User: The target is a bacterial YdhG-like domain-containing protein. Where does this antibody Fv sit on it?

Target: MRLAELKTKPTQVSVEAFLDSVEHPVRRADGKALREMMERVTGEPAAMWGPSIIGFGTYHYRYASGHEGDMCRIGFSPRAANLVLYVGGFPDYEALLAKLGKHKLSKACLYLNKLADVDLGVLEEITRKSYAATQDINECPVC

Starting Fv: VH: QVQLVQSGAEVKKPGASVKVSCKAFGYNFTEHSMHWVRQAPGQGLEWVGWIGFNGKYMNYAQKFQGRVTMTRDTSISTAYMELSRLRSDDTAVYYCARHHLENGALVIWGQGTMVTVSS VL: DIQMTQSPSSVSASVGDRVTIACRASESVVDSLNWYQQRPGKAPQLLIYAASNLHSGVPSRFSGSGSGTDFTLTINSLQPEDFATYYCQQQDFFQQTFGGGTKLEIK

Predicted complex (target, then binder):
């Protein structure tokens, strides 16, 4: 079974319906706010990538194994306990993270408890620079 | 007191369907999702799936795709799990469980419903 | 899907012993890892959430540690009531996976 066939295509599932299904009211509102900001910053419509990833933009990747496919350039996933943002990969990232507010990092994914914990202007700048930086990469990191 | 009360034990033949109910007490049913977990005799826990708090989004473990349907009736604060085309290896105790909104862990469990599939 | 591997599958220990149970995820789950205790004939009960946080009412002899792929449940000064089966669980998003369980037998 090919890895690319498991998770690399946008789905027809409504992003609005998915966000409305997030049961934590603060996380649901934050997810809607992230969608609006990321659509504005990227100029791309939000789309579902697999069961829980809301992605923006598309890039093509090809592994050395010969497996290839498409993935979102940036995105986020509202999780049971937090928000996971698929951002980063630019030179000033650490400097912006220092100004962001409460967060955690793992495997280059950004974890937030809620948007009220962070400076939204800094988060928007992280989003903008992350999106610009992904034009030339061959794959989106998976956390 | 927050609790989940499940329907009674079922005995079914292979090929049949079973529908287990889970009635919620002591919290606002429409603000929480519901999970289902099963356990075959002498075996470990196995996640079956989840139905969202508004009843419009469901996600099932891949091995149950096409055989399980999760629904709910908000007028009686009850969630349901229906498993079709039963096999003998579907014999298990089926639990409903509700997670904690802030930490995501399964903190409220029903008492379990034994489903026995035998010919 | 993320696979959870639990070891050992069983352990026998005496009252007062320290017992350590390991759980490994096939992919990083950061700290989204919970531990449950199940006594025979009962539903599981939450012990630890987010890798290391004790659930309300859980005795302090229980502790959890780890992040990423490798996690540990430790029971200090084992008590007779700790005879049970223990499960780790990743609570990924909209999918959840349990470890195979560790049966703890008191000598």
């Amino acid at each position: 079974m090919r890895l690319a066939e498991l998770k690399t295509k946008p789905t027809q599932v409504s992003v609005e319906a998915f966000l409305d299904s997030v049961e934590h009211p603060v996380r649901r509102a934050d997810g809607k706010a992230l969608r609006e900001m990321m659509e504005r910053v990227t100029g791309e419509p939000a789309a579902m990538w697999g069961p829980s990833i809301i992605g923006f933009g598309t890039y093509h990747y090809r592994y050395a194994s010969g497996h290839e496919g498409d993935m979102c350039r940036i995105g986020f996933s509202p999780r049971a306990a937090n928000l996971v943002l698929y951002v980063g990969g630019f030179p000033d990232y650490e400097a912006l993270l220092a100004k962001l507010g409460k967060h955690k990092l793992s495997k280059a994914c950004l974890y937030l408890n809620k948007l009220a914990d962070v400076d939204l202007g800094v988060l928007e700048e992280i989003t903008r620079k992350s999106y610009a930086a992904t034009q030339d990469i061959n794959e989106c990191p998976v956390c | 007191q927050v609790q989940l009360v499940q329907s009674g034990a079922e005995v079914k033949k292979p090929g049949a369907s079973v529908k287990v109910s889970c009635k919620a007490f002591g919290y606002n049913f429409t603000e929480h999702s519901m999970h289902w977990v099963r356990q075959a005799p002498g075996q470990g826990l196995e996640w079956v799936g989840w139905i969202g708090f508004n009843g419009k989004y469901m996600n099932y473990a891949q091995k149950f795709q096409g055989r399980v349907t999760m629904t709910r009736d908000t007028s009686i604060s009850t969630a349901y799990m229906e498993l079709s085309r039963l096999r003998s290896d579907d014999t298990a105790v089926y639990y409903c469980a509700r997670h904690h909104l802030e930490n995501g862990a399964l903190v409220i469990w029903g008492q379990g419903t034994m489903v026995t599939v035998s010919s | 899907d993320i696979q959870m591997t639990q070891s050992p599958s069983s352990v026998s220990a005496s009252v007062g012993d320290r017992v350590t149970i390991a759980c490994r995820a096939s992919e990083s789950v950061v700290d989204s890892l919970n531990w449950y205790q199940q006594r025979p004939g009962k539903a599981p009960q939450l012990l630890i959430y987010a890798a290391s946080n004790l659930h309300s009412g859980v005795p302090s002899r229980f502790s959890g540690s780890g992040s990423g792929t490798d996690f540990t449940l430790t029971i200090n000064s084992l008590q007779p009531e700790d005879f049970a089966t223990y499960y780790c669980q990743q609570q990924d998003f909209f999918q959840q996976t349990f470890g195979g369980g560790t049966k703890l037998e008191i000598k």

Expert: The site spans helices, loops and strands. The heavy chain (HC) mainly covers target Phe18 to His24, while the light chain (LC) reaches Arg79, Lys104 and Tyr111. Antibody residues carry HC or LC and are numbered sequentially along each chain; unprefixed residues are the target's. All structures and outcomes here are predictions, and real binding may differ.

User: What does HC Phe53→Asn do in CDR-H2?

Expert: The phenylalanine lies against Ser21, Val22 and Glu23. Without it, the modelled interface deteriorates sharply. No reliable pose emerges, suggesting that a small amide cannot replace the ring's packing.

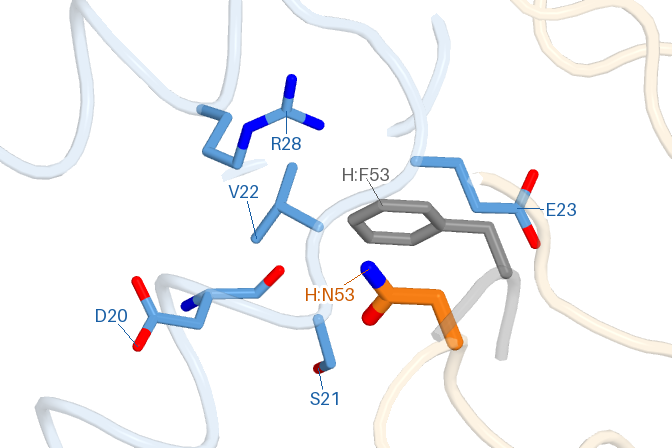
HC Phe53→Asn, old side chain gray and new orange, with target Asp20 to Glu23 and Arg28 in blue. In every panel, a dashed line is a polar contact in that particular model; the text counts only contacts that most of the models share.

User: And HC His99→Ser, in CDR-H3?

Expert: The histidine hydrogen-bonds to Glu23 and presses against it. The modelled interface improves, making this variant the incumbent, the design that subsequent mutations build on. Serine keeps the bond, and HC His32 gains one to Glu23. A smaller side chain may let the glutamate settle better.

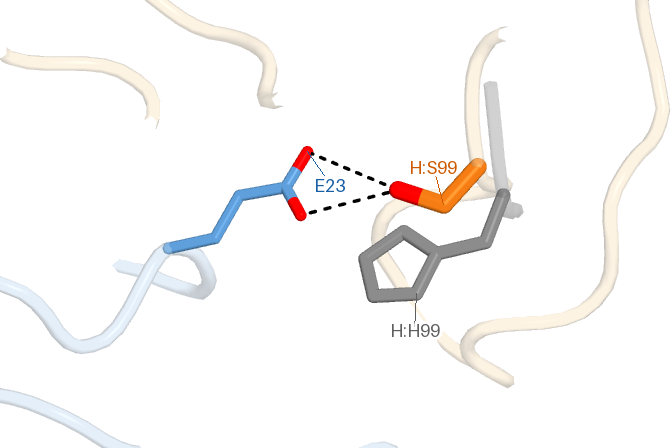
HC His99→Ser beside target Glu23.

User: What about HC Ser33→Tyr, in CDR-H1?

Expert: This serine also hydrogen-bonds to Glu23. With tyrosine, the modelled interface deteriorates severely, and the antibody cannot be placed with confidence. The long phenolic side chain is probably too bulky here.

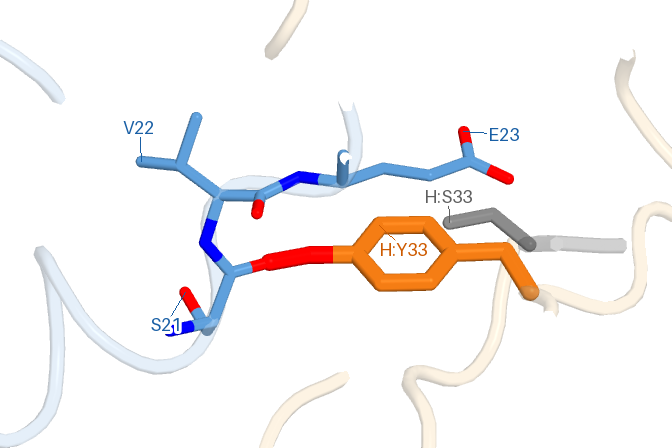
HC Ser33→Tyr with target Ser21, Val22 and Glu23.

User: How does LC Gln91→Asn fare in CDR-L3?

Expert: The glutamine only grazes Ala80 and Ala81. The modelled interface improves, and this becomes the incumbent. Asparagine just brushes Ala80, but LC Asp92 gains a backbone hydrogen bond to Arg79, plus a hydrogen bond and packing with Tyr111. LC Phe93 leaves Phe18 and Arg79. The shorter amide seems to act indirectly, by resettling the loop.

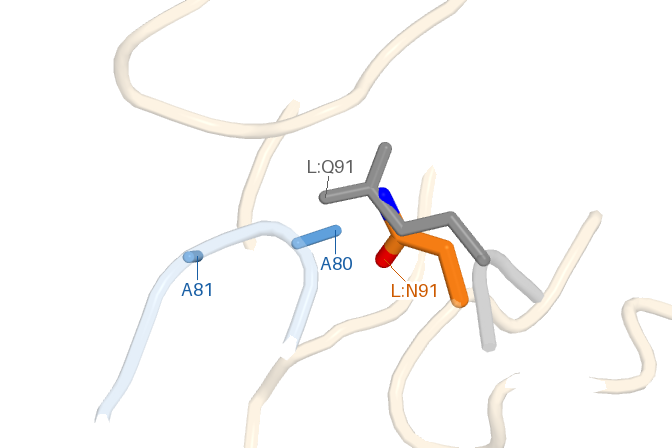
LC Gln91→Asn near target Ala80 and Ala81.

User: What happens with HC Phe53→Asp?

Expert: The incumbent's ring covers Asp20 through Glu23. The modelled interface deteriorates greatly. Aspartate forms a salt bridge with Arg28 and the pose shifts, adding contacts at Glu23 but breaking CDR-H2's hold on Phe18 and the backbones of Asp20 and Pro51. The new charge pair apparently cannot repay those losses.

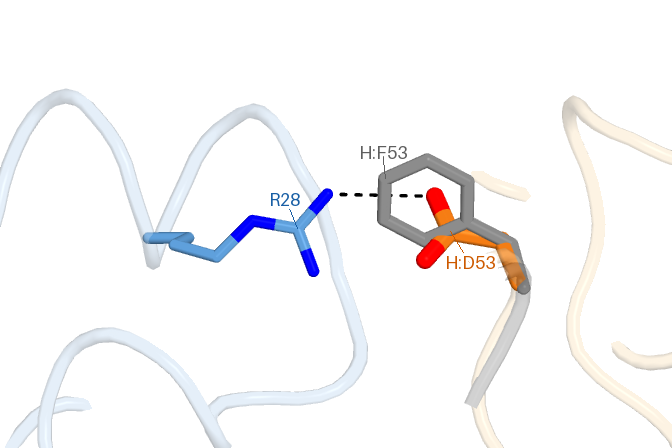
HC Phe53→Asp with target Arg28, the old binder laid onto the new pose.

User: And HC Tyr57→Trp, in the same loop?

Expert: The tyrosine touches Val13, Phe18 and Ser21 and hydrogen-bonds to the Pro51 backbone. Here the modelled interface deteriorates. Tryptophan rests against Ala17, Phe18 and Ser21 but lacks that bond, so the hydroxyl probably matters more than extra ring surface.

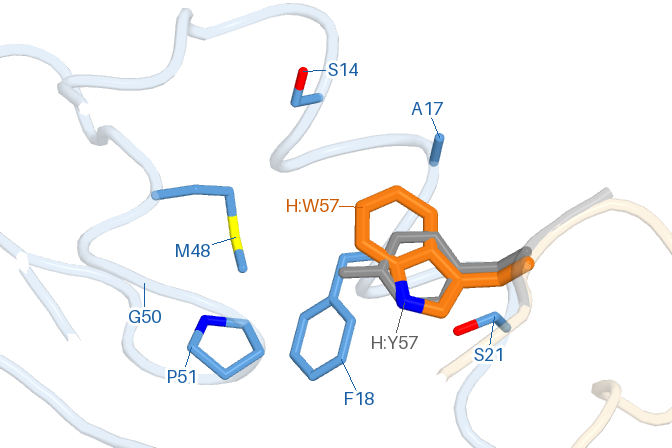
HC Tyr57→Trp among target residues including Ala17, Phe18, Ser21 and Pro51.

User: What comes of LC Phe93→Glu, in CDR-L3?

Expert: This ring now lies against Arg2 and Glu5. The modelled interface deteriorates on replacing it. Glutamate scarcely reaches Arg79, and although LC Glu27 gains a salt bridge to Lys107, HC Leu101 loses His24 and LC Phe94 loses Pro51. The lost packing likely outweighs the gain.

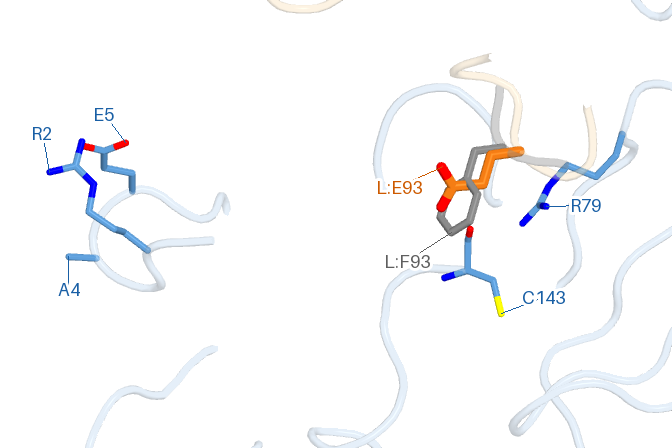
LC Phe93→Glu with target Arg2, Ala4, Glu5, Arg79 and Cys143.

User: How about HC Trp50→Tyr, in CDR-H2?

Expert: The tryptophan only skims Ser21 and Glu23. In this trial the modelled interface deteriorates. Tyrosine makes no lasting target contact, but losing such faint contacts does not readily explain the result.

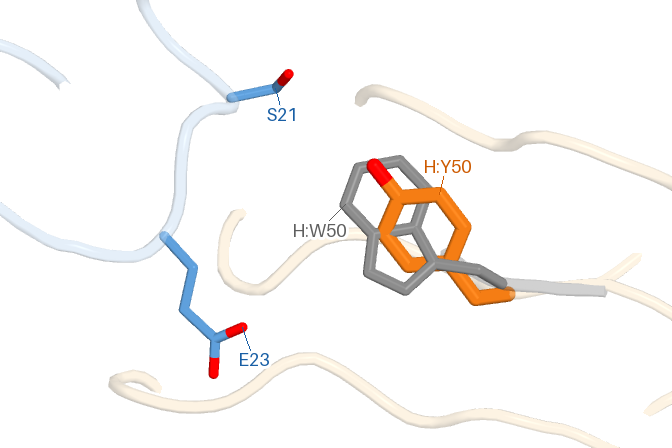
HC Trp50→Tyr near target Ser21 and Glu23.

User: What does LC Asp92→Asn do in CDR-L3?

Expert: The aspartate forms salt bridges with Arg2 and Arg79, a backbone hydrogen bond with Arg79, and a hydrogen bond and packing with Tyr111. With the neutral amide, the modelled interface deteriorates. Only the backbone bond survives; nearby, LC Phe93 picks up Cys143 while LC Phe94 loses Pro51. Negative charge appears important beside these arginines.

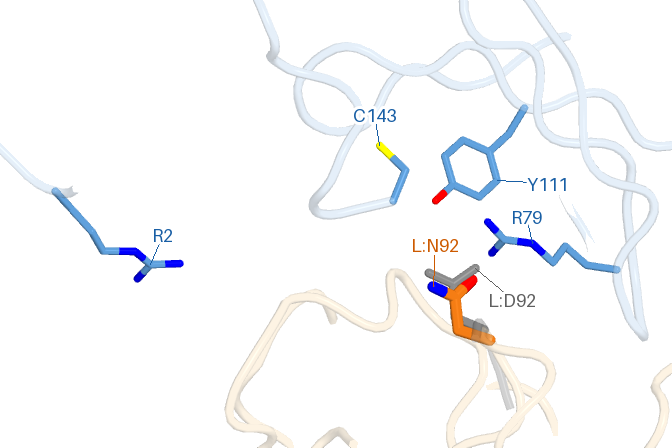
LC Asp92→Asn with target Arg2, Arg79, Tyr111 and Cys143.

User: And HC Ser33→His?

Expert: The incumbent's serine hydrogen-bonds to Glu23. Histidine improves the modelled interface and joins the incumbent. It makes a backbone hydrogen bond to Glu23 and packs against it, while HC Phe53 gains contact with Arg28. Imidazole plausibly fills space that cannot hold tyrosine.

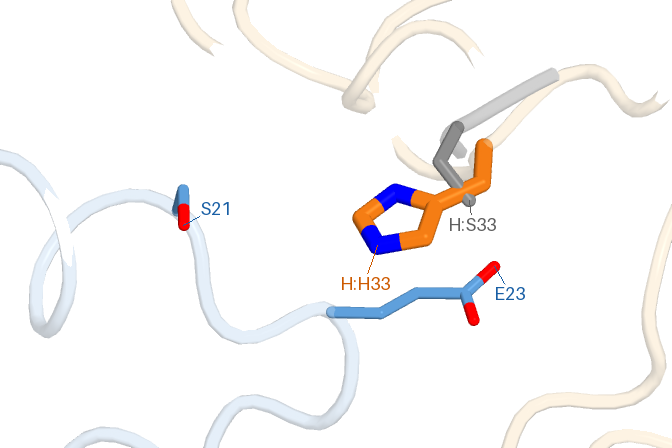
HC Ser33→His beside target Ser21 and Glu23.

User: What if that is followed by HC His33→Glu?

Expert: This replaces the ring resting on Glu23. The modelled interface deteriorates steeply, leaving no trustworthy pose. Repulsion between neighbouring carboxylates is a likely cause.

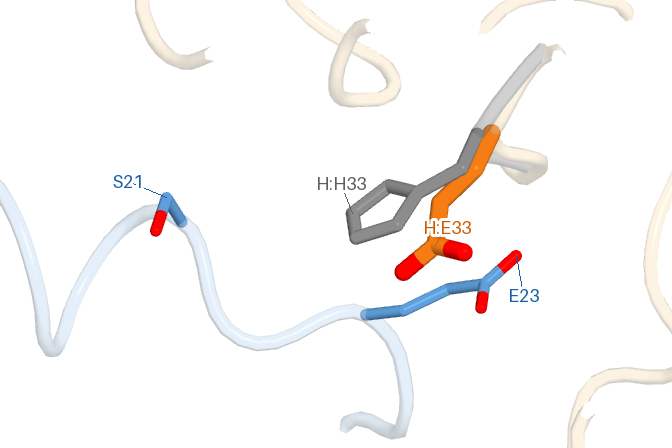
HC His33→Glu with target Ser21 and Glu23, the variant laid onto the earlier pose.

User: How does HC Phe53→His compare?

Expert: The phenylalanine spans Asp20 through Glu23, plus Arg28. The modelled interface holds about level, so the incumbent stays. Histidine leans on Ser21 and hydrogen-bonds to Arg28 and the backbones of Asp20 and Val22, while LC Asp92 loses its Arg79 salt bridge. Given the asparagine and aspartate results, an aromatic ring seems to be what counts, even a polar one.

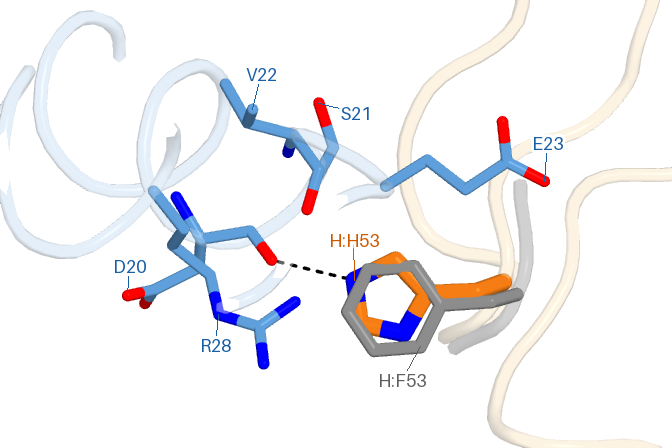
HC Phe53→His with target Asp20 to Glu23 and Arg28.

User: What about HC Lys56→Ser, in CDR-H2?

Expert: The lysine has no persistent target contact. The modelled interface is essentially unchanged, and the mutation is not kept. Serine finds no partner either, so this position probably contributes little.

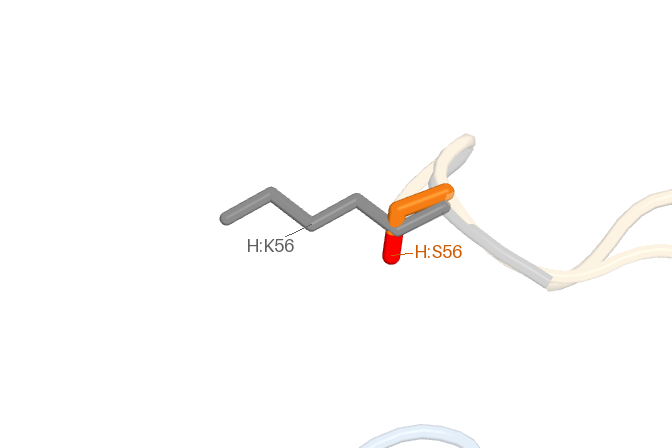
HC Lys56→Ser, with no target residue close enough to draw.

User: And HC Glu102→Asp, in CDR-H3?

Expert: The glutamate hydrogen-bonds to His24. Shortening it leaves the modelled interface much the same, and the incumbent stands. Aspartate keeps the bond, though the salt bridge from LC Asp92 to Arg79 disappears. Either acid seems long enough for His24.

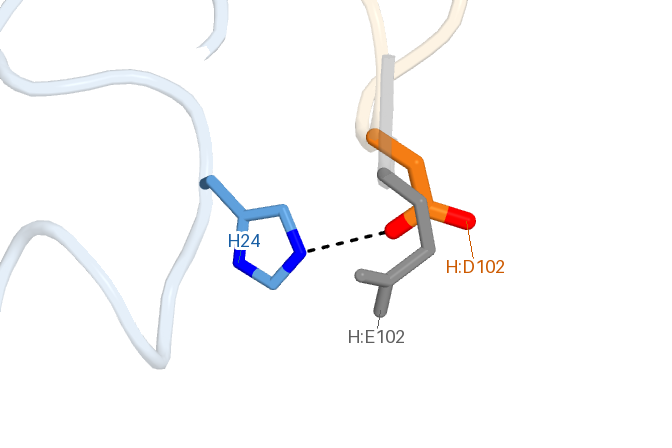
HC Glu102→Asp beside target His24.

User: What happens with HC Ser99→Arg?

Expert: The serine hydrogen-bonds to Glu23. The modelled interface deteriorates by a wide margin. Arginine forms a salt bridge with Glu23 and touches Ala80, but HC Asn54 and HC Tyr57 lose their bonds to the Asp20 and Pro51 backbones. Its bulk probably unseats the heavy chain, consistent with serine outdoing histidine here.

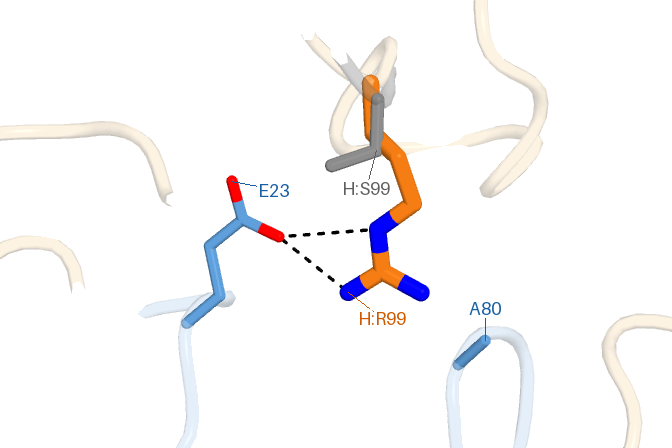
HC Ser99→Arg with target Glu23 and Ala80.

User: How does HC Tyr57→Ile fare?

Expert: The tyrosine sits against Phe18 and Ser21 and bonds to the Pro51 backbone. With isoleucine, the modelled interface deteriorates. It touches only Ser21, as HC Asn54 now also does. As with tryptophan, the missing Pro51 bond is a likely cost, and here the Phe18 packing goes too.

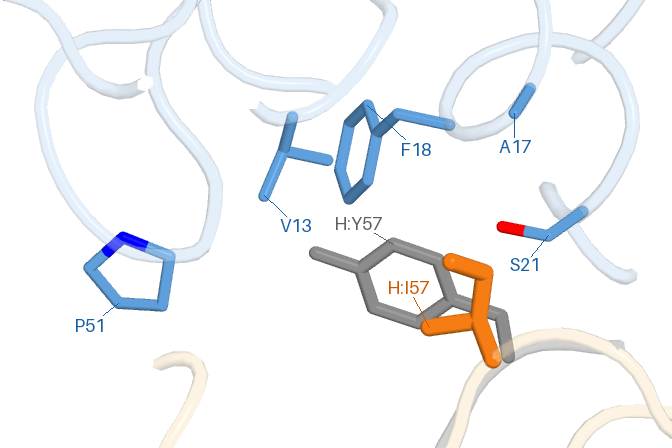
HC Tyr57→Ile with target Val13, Ala17, Phe18, Ser21 and Pro51.

User: Which design is best overall?

Expert: The incumbent carrying HC His99→Ser, LC Gln91→Asn and HC Ser33→His. Its modelled interface improves greatly on the start, and its pose is predicted with confidence.

Final Fv: VH: QVQLVQSGAEVKKPGASVKVSCKAFGYNFTEHHMHWVRQAPGQGLEWVGWIGFNGKYMNYAQKFQGRVTMTRDTSISTAYMELSRLRSDDTAVYYCARSHLENGALVIWGQGTMVTVSS VL: DIQMTQSPSSVSASVGDRVTIACRASESVVDSLNWYQQRPGKAPQLLIYAASNLHSGVPSRFSGSGSGTDFTLTINSLQPEDFATYYCQQNDFFQQTFGGGTKLEIK

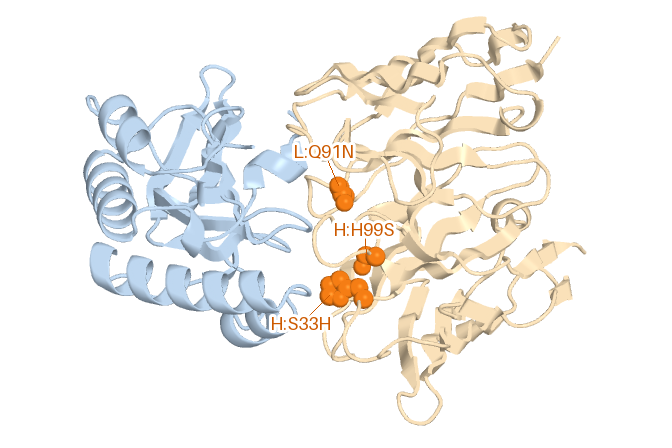
The whole final complex, target pale blue and binder pale orange, with side chains that differ from the start as orange spheres.

User: What does this target want from a binder?

Expert: The predictions favor surrounding Glu23 with well-sized hydrogen-bonding partners: histidine at HC 33 and a small serine at HC 99. They favor an aromatic ring at HC 53, phenylalanine or histidine, and tyrosine at HC 57, which combines packing with a bond to the Pro51 backbone. Either acid serves at HC 102, facing His24. In the light chain, they favor aspartate at LC 92 against Arg79 and Tyr111, flanked by LC Asn91 and LC Phe93. HC Trp50 is worth keeping despite its faint contacts.

They disfavor tyrosine or glutamate at HC 33, arginine at HC 99, small polar replacements for the HC 53 ring, and neutralizing LC Asp92. They also caution against gaining a salt bridge at the expense of existing packing and hydrogen bonds to the target's backbone.